Target, a DUF302 domain-containing protein from Bacillota: MAELDYTVATDKPVDEAIQALQSALAERKFSALWHLHVNEKLREKGFHLEPDFHIFEVCNPAKAKQALETDQKVGYLLPCKIVVYSDRNDGNRTKIGLLRPQTLIGLLDDERFRDLANEVEQELRAVVDAAAR

Starting binder, a nanobody: QVQLVETGGGLVQPGGSLRLSCAASGFLIFIFLMGWARQVPGKGLEWVSYIFDNGNAGYQDSVKGRFTISRDNAKSTVYLQMNSLKPEDTAVYYCATISFDLDEGKLSLSWGQGTQVTVSS

The target's site spans strands bearing Trp34, Leu36, Phe53, Ile55, Tyr85 and Leu99, and helices bearing Val38, Leu104 and Leu108. Among these largely hydrophobic residues lie the charged Glu57 and Lys81, with Arg88 and Asn89 on a loop. The nanobody engages it with all three binding loops, CDR1 to CDR3, and part of its framework. Numbering runs sequentially along each chain and follows no antibody scheme.

All structures and binding changes described here are computational predictions, not observations. Each trial makes substitutions in the reference, the best design so far, which is initially the starting nanobody.

## Trial 1: positions 53, 98 and 102

Changing aspartate 53 to serine, isoleucine 98 to serine and leucine 102 to phenylalanine is predicted to destabilize the complex greatly. In the reference, Asp53 forms a salt bridge with the target's Lys81, Ile98 grazes its Leu99, Leu104 and Leu107, and Leu102 rests against its Val38 and Phe53. The serines remove charge and hydrophobic surface, while the ring may crowd its neighbours. The variant cannot be placed reliably on the target, so its contacts are unknown.

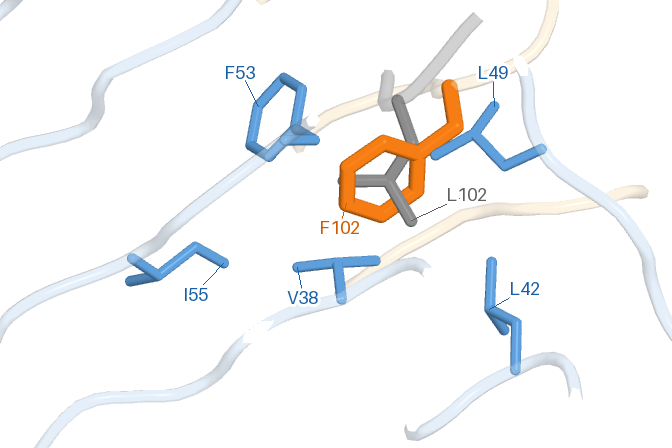
Binder leucine 102 (old side chain, gray) to phenylalanine (new, orange), overlaid on the earlier pose beside the target's Val38, Leu42, Leu49, Phe53 and Ile55 (blue). Dashes in these pictures mark polar contacts in a single prediction; some don't hold up in repeat predictions, and the text doesn't count them.

## Trial 2: positions 27, 50 and 58

Phenylalanine 27 to tyrosine, tyrosine 50 to threonine and glycine 58 to proline are together predicted to diminish binding. The binder's Phe27 lies against the target's Phe47, and its Tyr50 against Leu108; Gly58 has no stable partner. Threonine may be too short and proline may strain CDR2, but the variant's position is too uncertain to tell.

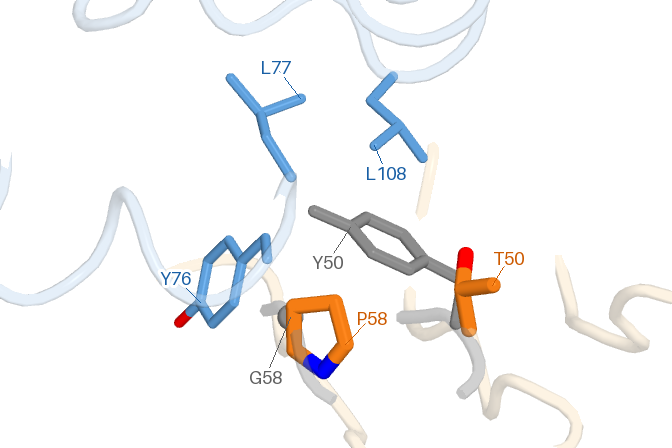
Binder tyrosine 50 to threonine and glycine 58 to proline, with the target's Tyr76, Leu77 and Leu108.

## Trial 3: positions 53 and 105

With aspartate 53 to glycine and glycine 105 to histidine, the complex is predicted to be destabilized. The salt bridge to the target's Lys81 becomes impossible. Histidine adds a ring where the binder's backbone hydrogen-bonds to the target's Tyr85, and no dependable structure shows whether it fits.

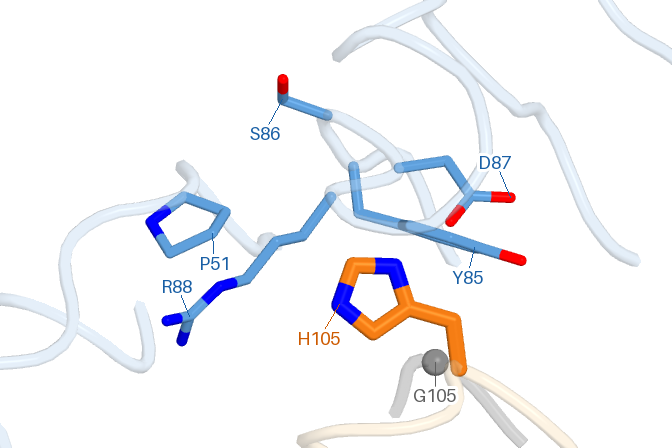
Binder glycine 105 to histidine, near the target's Tyr85, Ser86, Asp87 and Arg88.

## Trial 4: positions 28 and 30

Replacing leucine 28 with glycine and phenylalanine 30 with leucine is predicted to diminish binding. These CDR1 residues cover hydrophobic target surface: Leu28 meets Leu49, and Phe30 meets Trp34, Leu36 and Ile55. Both replacements are smaller and probably cover less, though the variant's pose is unresolved.

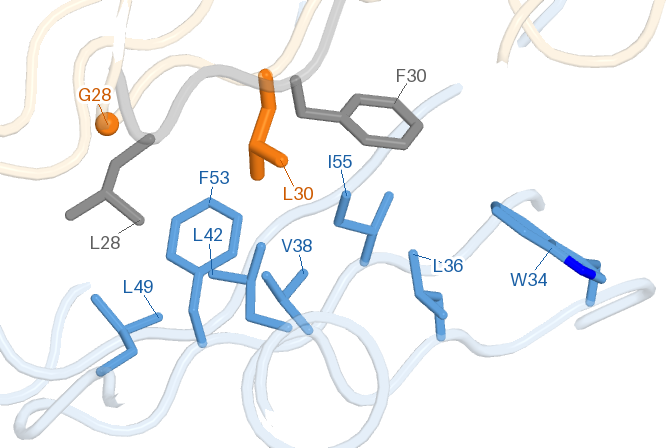
Binder leucine 28 to glycine and phenylalanine 30 to leucine, with the target's Trp34, Leu36, Leu49 and Ile55.

## Trial 5: positions 53, 57 and 101

Destabilization is predicted for aspartate 53 to serine, alanine 57 to threonine and aspartate 101 to asparagine. The binder's Ala57 only brushes the target's Tyr76, and its Asp101 makes no consistent contact. Losing the salt bridge to the target's Lys81 is therefore the likeliest cause, although no trustworthy pose confirms it.

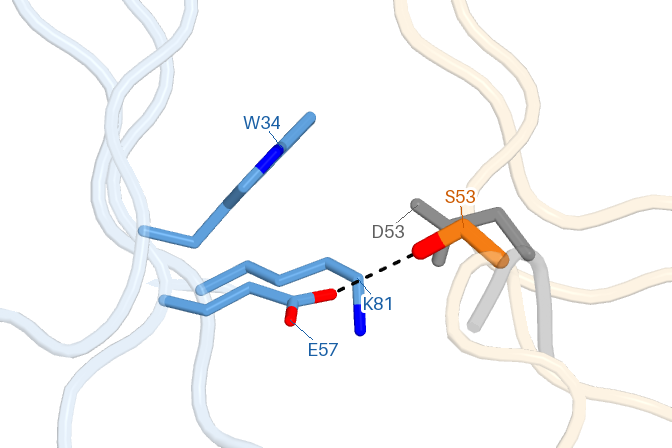
Binder aspartate 53 to serine, beside the target's Trp34, Glu57 and Lys81.

## Trial 6: positions 53 and 109

Aspartate 53 to tyrosine, paired with leucine 109 to isoleucine, is predicted to diminish binding. Tyrosine puts a large neutral ring where a carboxylate pairs with the target's Lys81. Isoleucine more mildly reshapes the side chain touching the target's Met1. The new contacts cannot be determined.

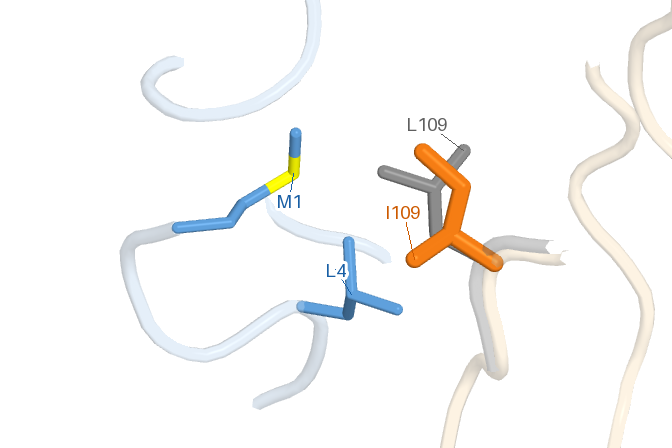
Binder leucine 109 to isoleucine, superposed on the earlier pose near the target's Met1 and Leu4.

## Trial 7: positions 98 and 100

Isoleucine 98 to valine and phenylalanine 100 to tyrosine are jointly predicted to destabilize the complex. The binder's Phe100 nestles among the target's Phe53, Val83 and Tyr85, where an added hydroxyl might lack room or a partner. Valine shortens a side chain that already reaches the target only marginally. With the pose in doubt, neither explanation is established.

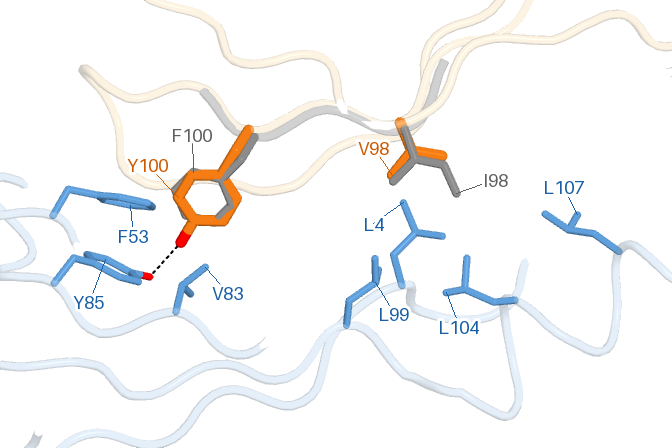
Binder isoleucine 98 to valine and phenylalanine 100 to tyrosine, with the target's Phe53, Val83, Tyr85, Leu99, Leu104 and Leu107.

## Trial 8: positions 32, 53 and 57

Binding is predicted to diminish on changing phenylalanine 32 to leucine, aspartate 53 to serine and alanine 57 to serine. The binder's Phe32 leans on the target's Leu99 and Lys81, so this variant alters both a packing partner and the charge partner of that lysine. Its placement is uncertain.

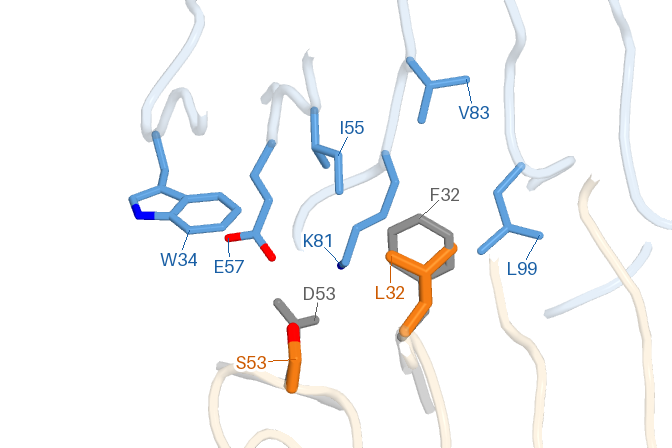
Binder phenylalanine 32 to leucine and aspartate 53 to serine, with the target's Trp34, Glu57, Lys81 and Leu99.

## Trial 9: positions 53 and 58

Aspartate 53 to glutamate with glycine 58 to proline is predicted to destabilize the complex, and yields no reliable pose. Glutamate keeps the negative charge but carries it further out, perhaps misaligning it with the target's Lys81. Proline, also present in trial 2, could equally be responsible by restricting the backbone.

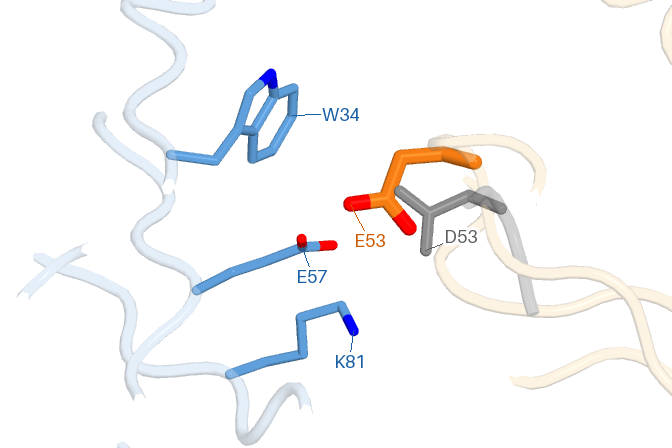
Binder aspartate 53 to glutamate, near the target's Trp34, Glu57 and Lys81.

## Trial 10: positions 28, 32 and 53

Combining leucine 28 to asparagine, phenylalanine 32 to leucine and aspartate 53 to serine is predicted to diminish binding. Besides repeating the changes around the target's Lys81 from trial 8, this makes the partner of its Leu49 polar. The variant's contacts again remain unknown.

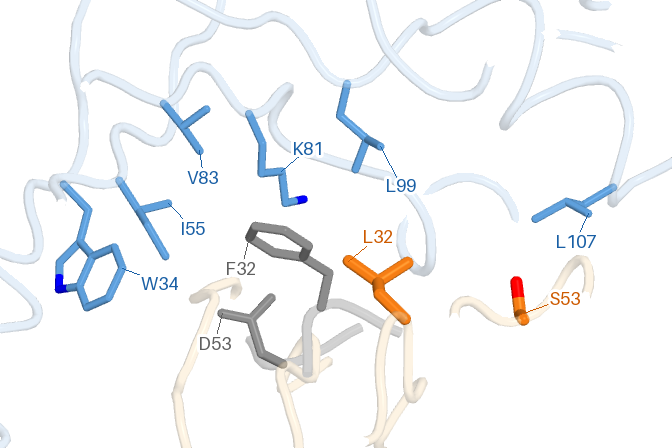
Binder phenylalanine 32 to leucine and aspartate 53 to serine, among the target's Ile55, Lys81, Val83 and Leu99.

## Trial 11: positions 53, 58 and 107

For aspartate 53 to serine, glycine 58 to asparagine and leucine 107 to glycine, the prediction is a destabilized complex. The binder's Leu107 sits against the target's Leu4, Asp5 and Leu99, and glycine has no side chain to fill that space. This may compound the loss of the salt bridge, though no pose is convincing. The starting nanobody is still the reference.

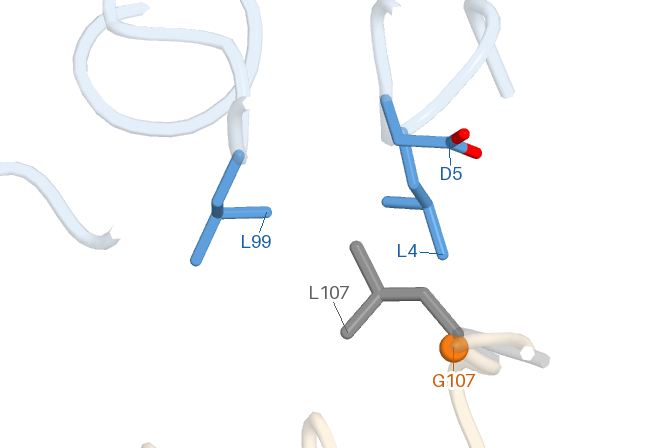
Binder leucine 107 to glycine, laid onto the earlier pose beside the target's Leu4, Asp5 and Leu99.

## Trial 12: positions 52, 103 and 105

Phenylalanine 52 to tyrosine, aspartate 103 to tryptophan and glycine 105 to threonine are predicted to stabilize the complex greatly. The binder's Tyr52 preserves the old ring's contacts with the target's Pro79 and Leu104.

The contacts change more in CDR3. Position 103 gives up its salt bridge with the target's Arg88; tryptophan instead lies against that arginine, and its backbone hydrogen-bonds to the target's Arg88 and Asn89. Where the glycine backbone bonded to the target's Tyr85, Thr105 now fits against Tyr85 and Asp87 and hydrogen-bonds to Asp87 and Asn89. Threonine offers both a methyl group and a hydroxyl, a good match for this mixed surface.

A closer grip on the target's loop plausibly explains the gain, but no substitution is isolated. All three pass into the new reference.

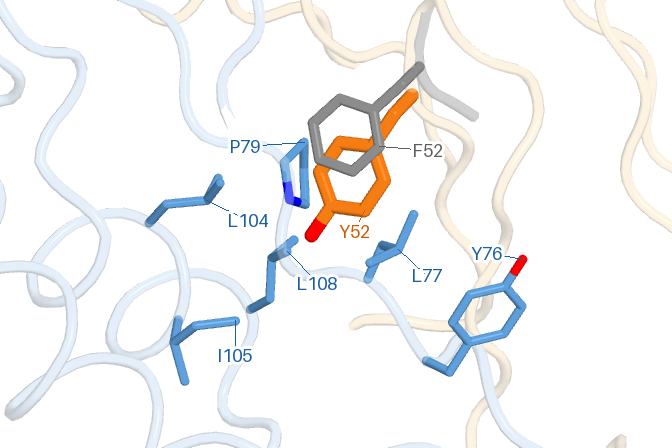
Binder phenylalanine 52 to tyrosine, with the target's Tyr76, Leu77, Pro79, Leu104 and Leu108.

## Trial 13: positions 30, 53 and 54

Phenylalanine 30 to isoleucine, aspartate 53 to serine and asparagine 54 to threonine are predicted to diminish binding sharply. In the reference, Phe30 covers the target's Leu36 and Ile55, and Asn54 hydrogen-bonds to its Glu57. The binder's Asp53 also lies near that glutamate, so serine should relieve some repulsion while sacrificing the bridge to the target's Lys81. Any relief appears outweighed by the other losses, although the variant cannot be positioned with confidence.

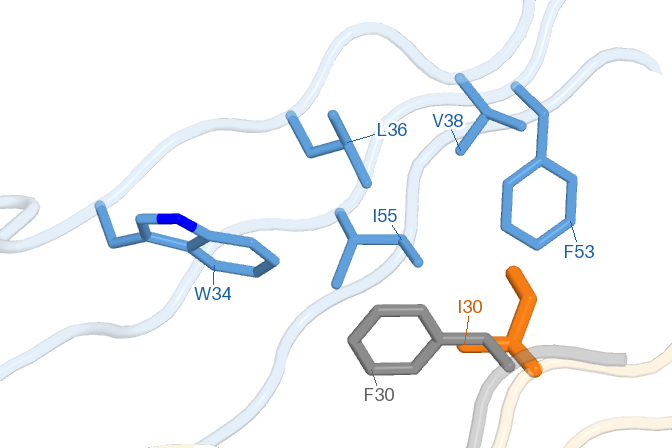
Binder phenylalanine 30 to isoleucine, overlaid on the earlier pose with the target's Trp34, Leu36, Phe53 and Ile55.

## Trial 14: positions 32, 52 and 107

Phenylalanine 32 to glutamine, tyrosine 52 to valine and leucine 107 to tryptophan leave predicted binding essentially unchanged. The binder's Gln32 still meets the target's Lys81 and Leu99, and its Trp107 still meets Leu4, Asp5 and Leu99. Its Val52 loses the target's Pro79 and Leu104 and merely skims Leu77.

Elsewhere, the binder's Phe30 trades the target's Leu36 for Lys81, its Ile98 settles against Leu99, and its Lys64 regains a salt bridge to Asp71. The binder's Leu33 leaves the target's Leu108, and its Tyr50 loses a hydrogen bond to Asp110. Gains and losses may cancel, and the reference stays as it is.

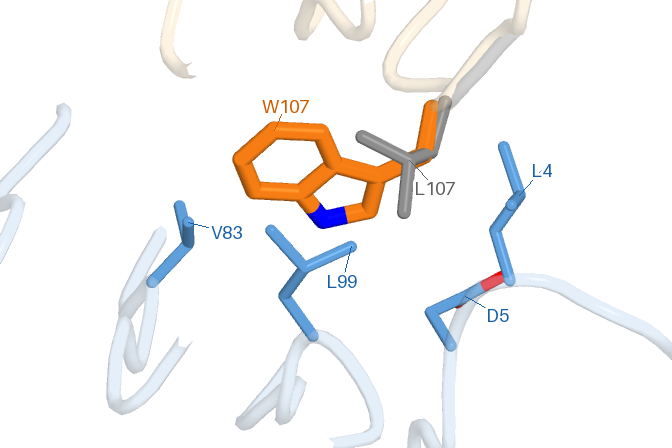
Binder leucine 107 to tryptophan, against the target's Leu4, Asp5, Val83 and Leu99.

## Trial 15: positions 33 and 100

Leucine 33 to tryptophan and phenylalanine 100 to tryptophan are predicted to destabilize the complex severely. The binder's Leu33 already touches the target's Leu108, and its Phe100 touches Phe53 and Tyr85. Larger rings may overfill these spaces, consistent with the result for tyrosine at 100, but no credible pose is available to show a clash.

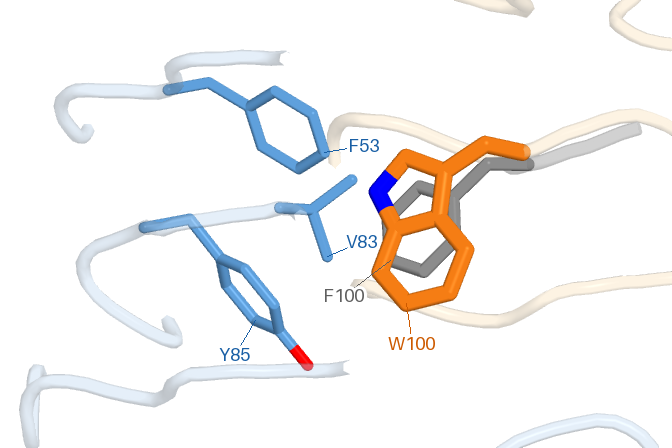
Binder phenylalanine 100 to tryptophan, superposed on the earlier pose beside the target's Phe53, Val83 and Tyr85.

## Trial 16: positions 102 and 107

Leucine 102 to isoleucine with leucine 107 to methionine is predicted to boost binding. The reference's Leu102 contacts the target's Phe53, whereas Ile102 also reaches Val38, perhaps because its branching fits better. The binder's flexible Met107 keeps the leucine's target partners, Leu4, Asp5 and Leu99, so the contacts reveal no separate benefit there. Both substitutions are carried forward.

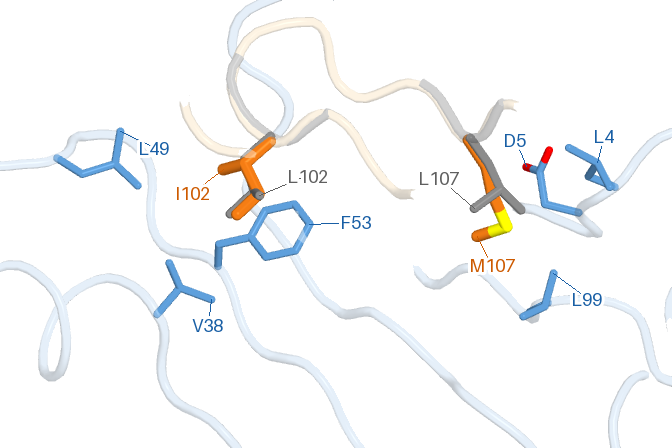
Binder leucine 102 to isoleucine and leucine 107 to methionine, with the target's Leu4, Asp5, Val38, Phe53 and Leu99.

## The resulting design

The best design overall comes from trial 16 and carries Tyr52, Ile102, Trp103, Thr105 and Met107. Its interface is modelled with confidence, and it is predicted to bind far better than the starting nanobody.

Its sequence: QVQLVETGGGLVQPGGSLRLSCAASGFLIFIFLMGWARQVPGKGLEWVSYIYDNGNAGYQDSVKGRFTISRDNAKSTVYLQMNSLKPEDTAVYYCATISFDIWETKMSLSWGQGTQVTVSS

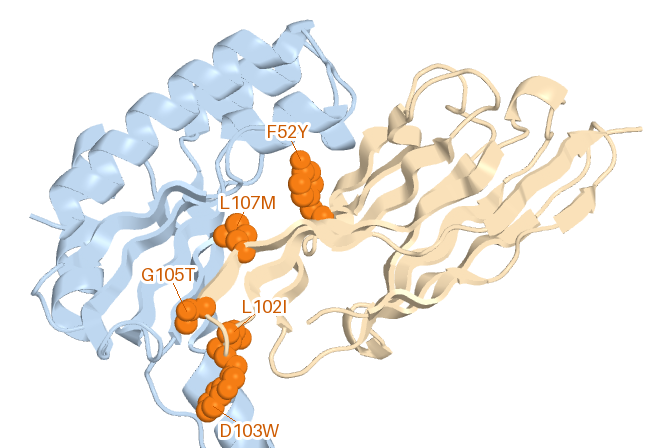
The whole final complex, with the target pale blue, the binder pale orange and side chains that differ from the start as orange spheres.

## What the target asks of a binder

The predictions favor close hydrophobic coverage supported by well-placed polar groups. Phenylalanine at binder position 30 suits the target's Trp34, Leu36 and Ile55, and phenylalanine at 100 suits its Phe53 and Tyr85. A branched aliphatic residue at binder position 102 fits the target's Val38 and Phe53, while a substantial nonpolar one at 107 covers its Leu4 and Leu99. Around the target's Asp87, Arg88 and Asn89, the favored combination is tryptophan at binder position 103 and threonine at 105.

In CDR2, the predictions favor keeping Asp53 for the target's Lys81, Asn54 for its Glu57 and Tyr50 for its Leu108. An aromatic ring at binder position 52 covers the target's Pro79 and Leu104, although that position and 32 tolerate change in one combination.

Every variant replacing the binder's Asp53 is predicted to bind less well. The predictions also argue against shrinking binder residues 28, 30 or 107, enlarging 33 or 100, and placing proline at 58. Because substitutions always come in groups, these preferences are inferred from combinations, and no single residue's contribution is established.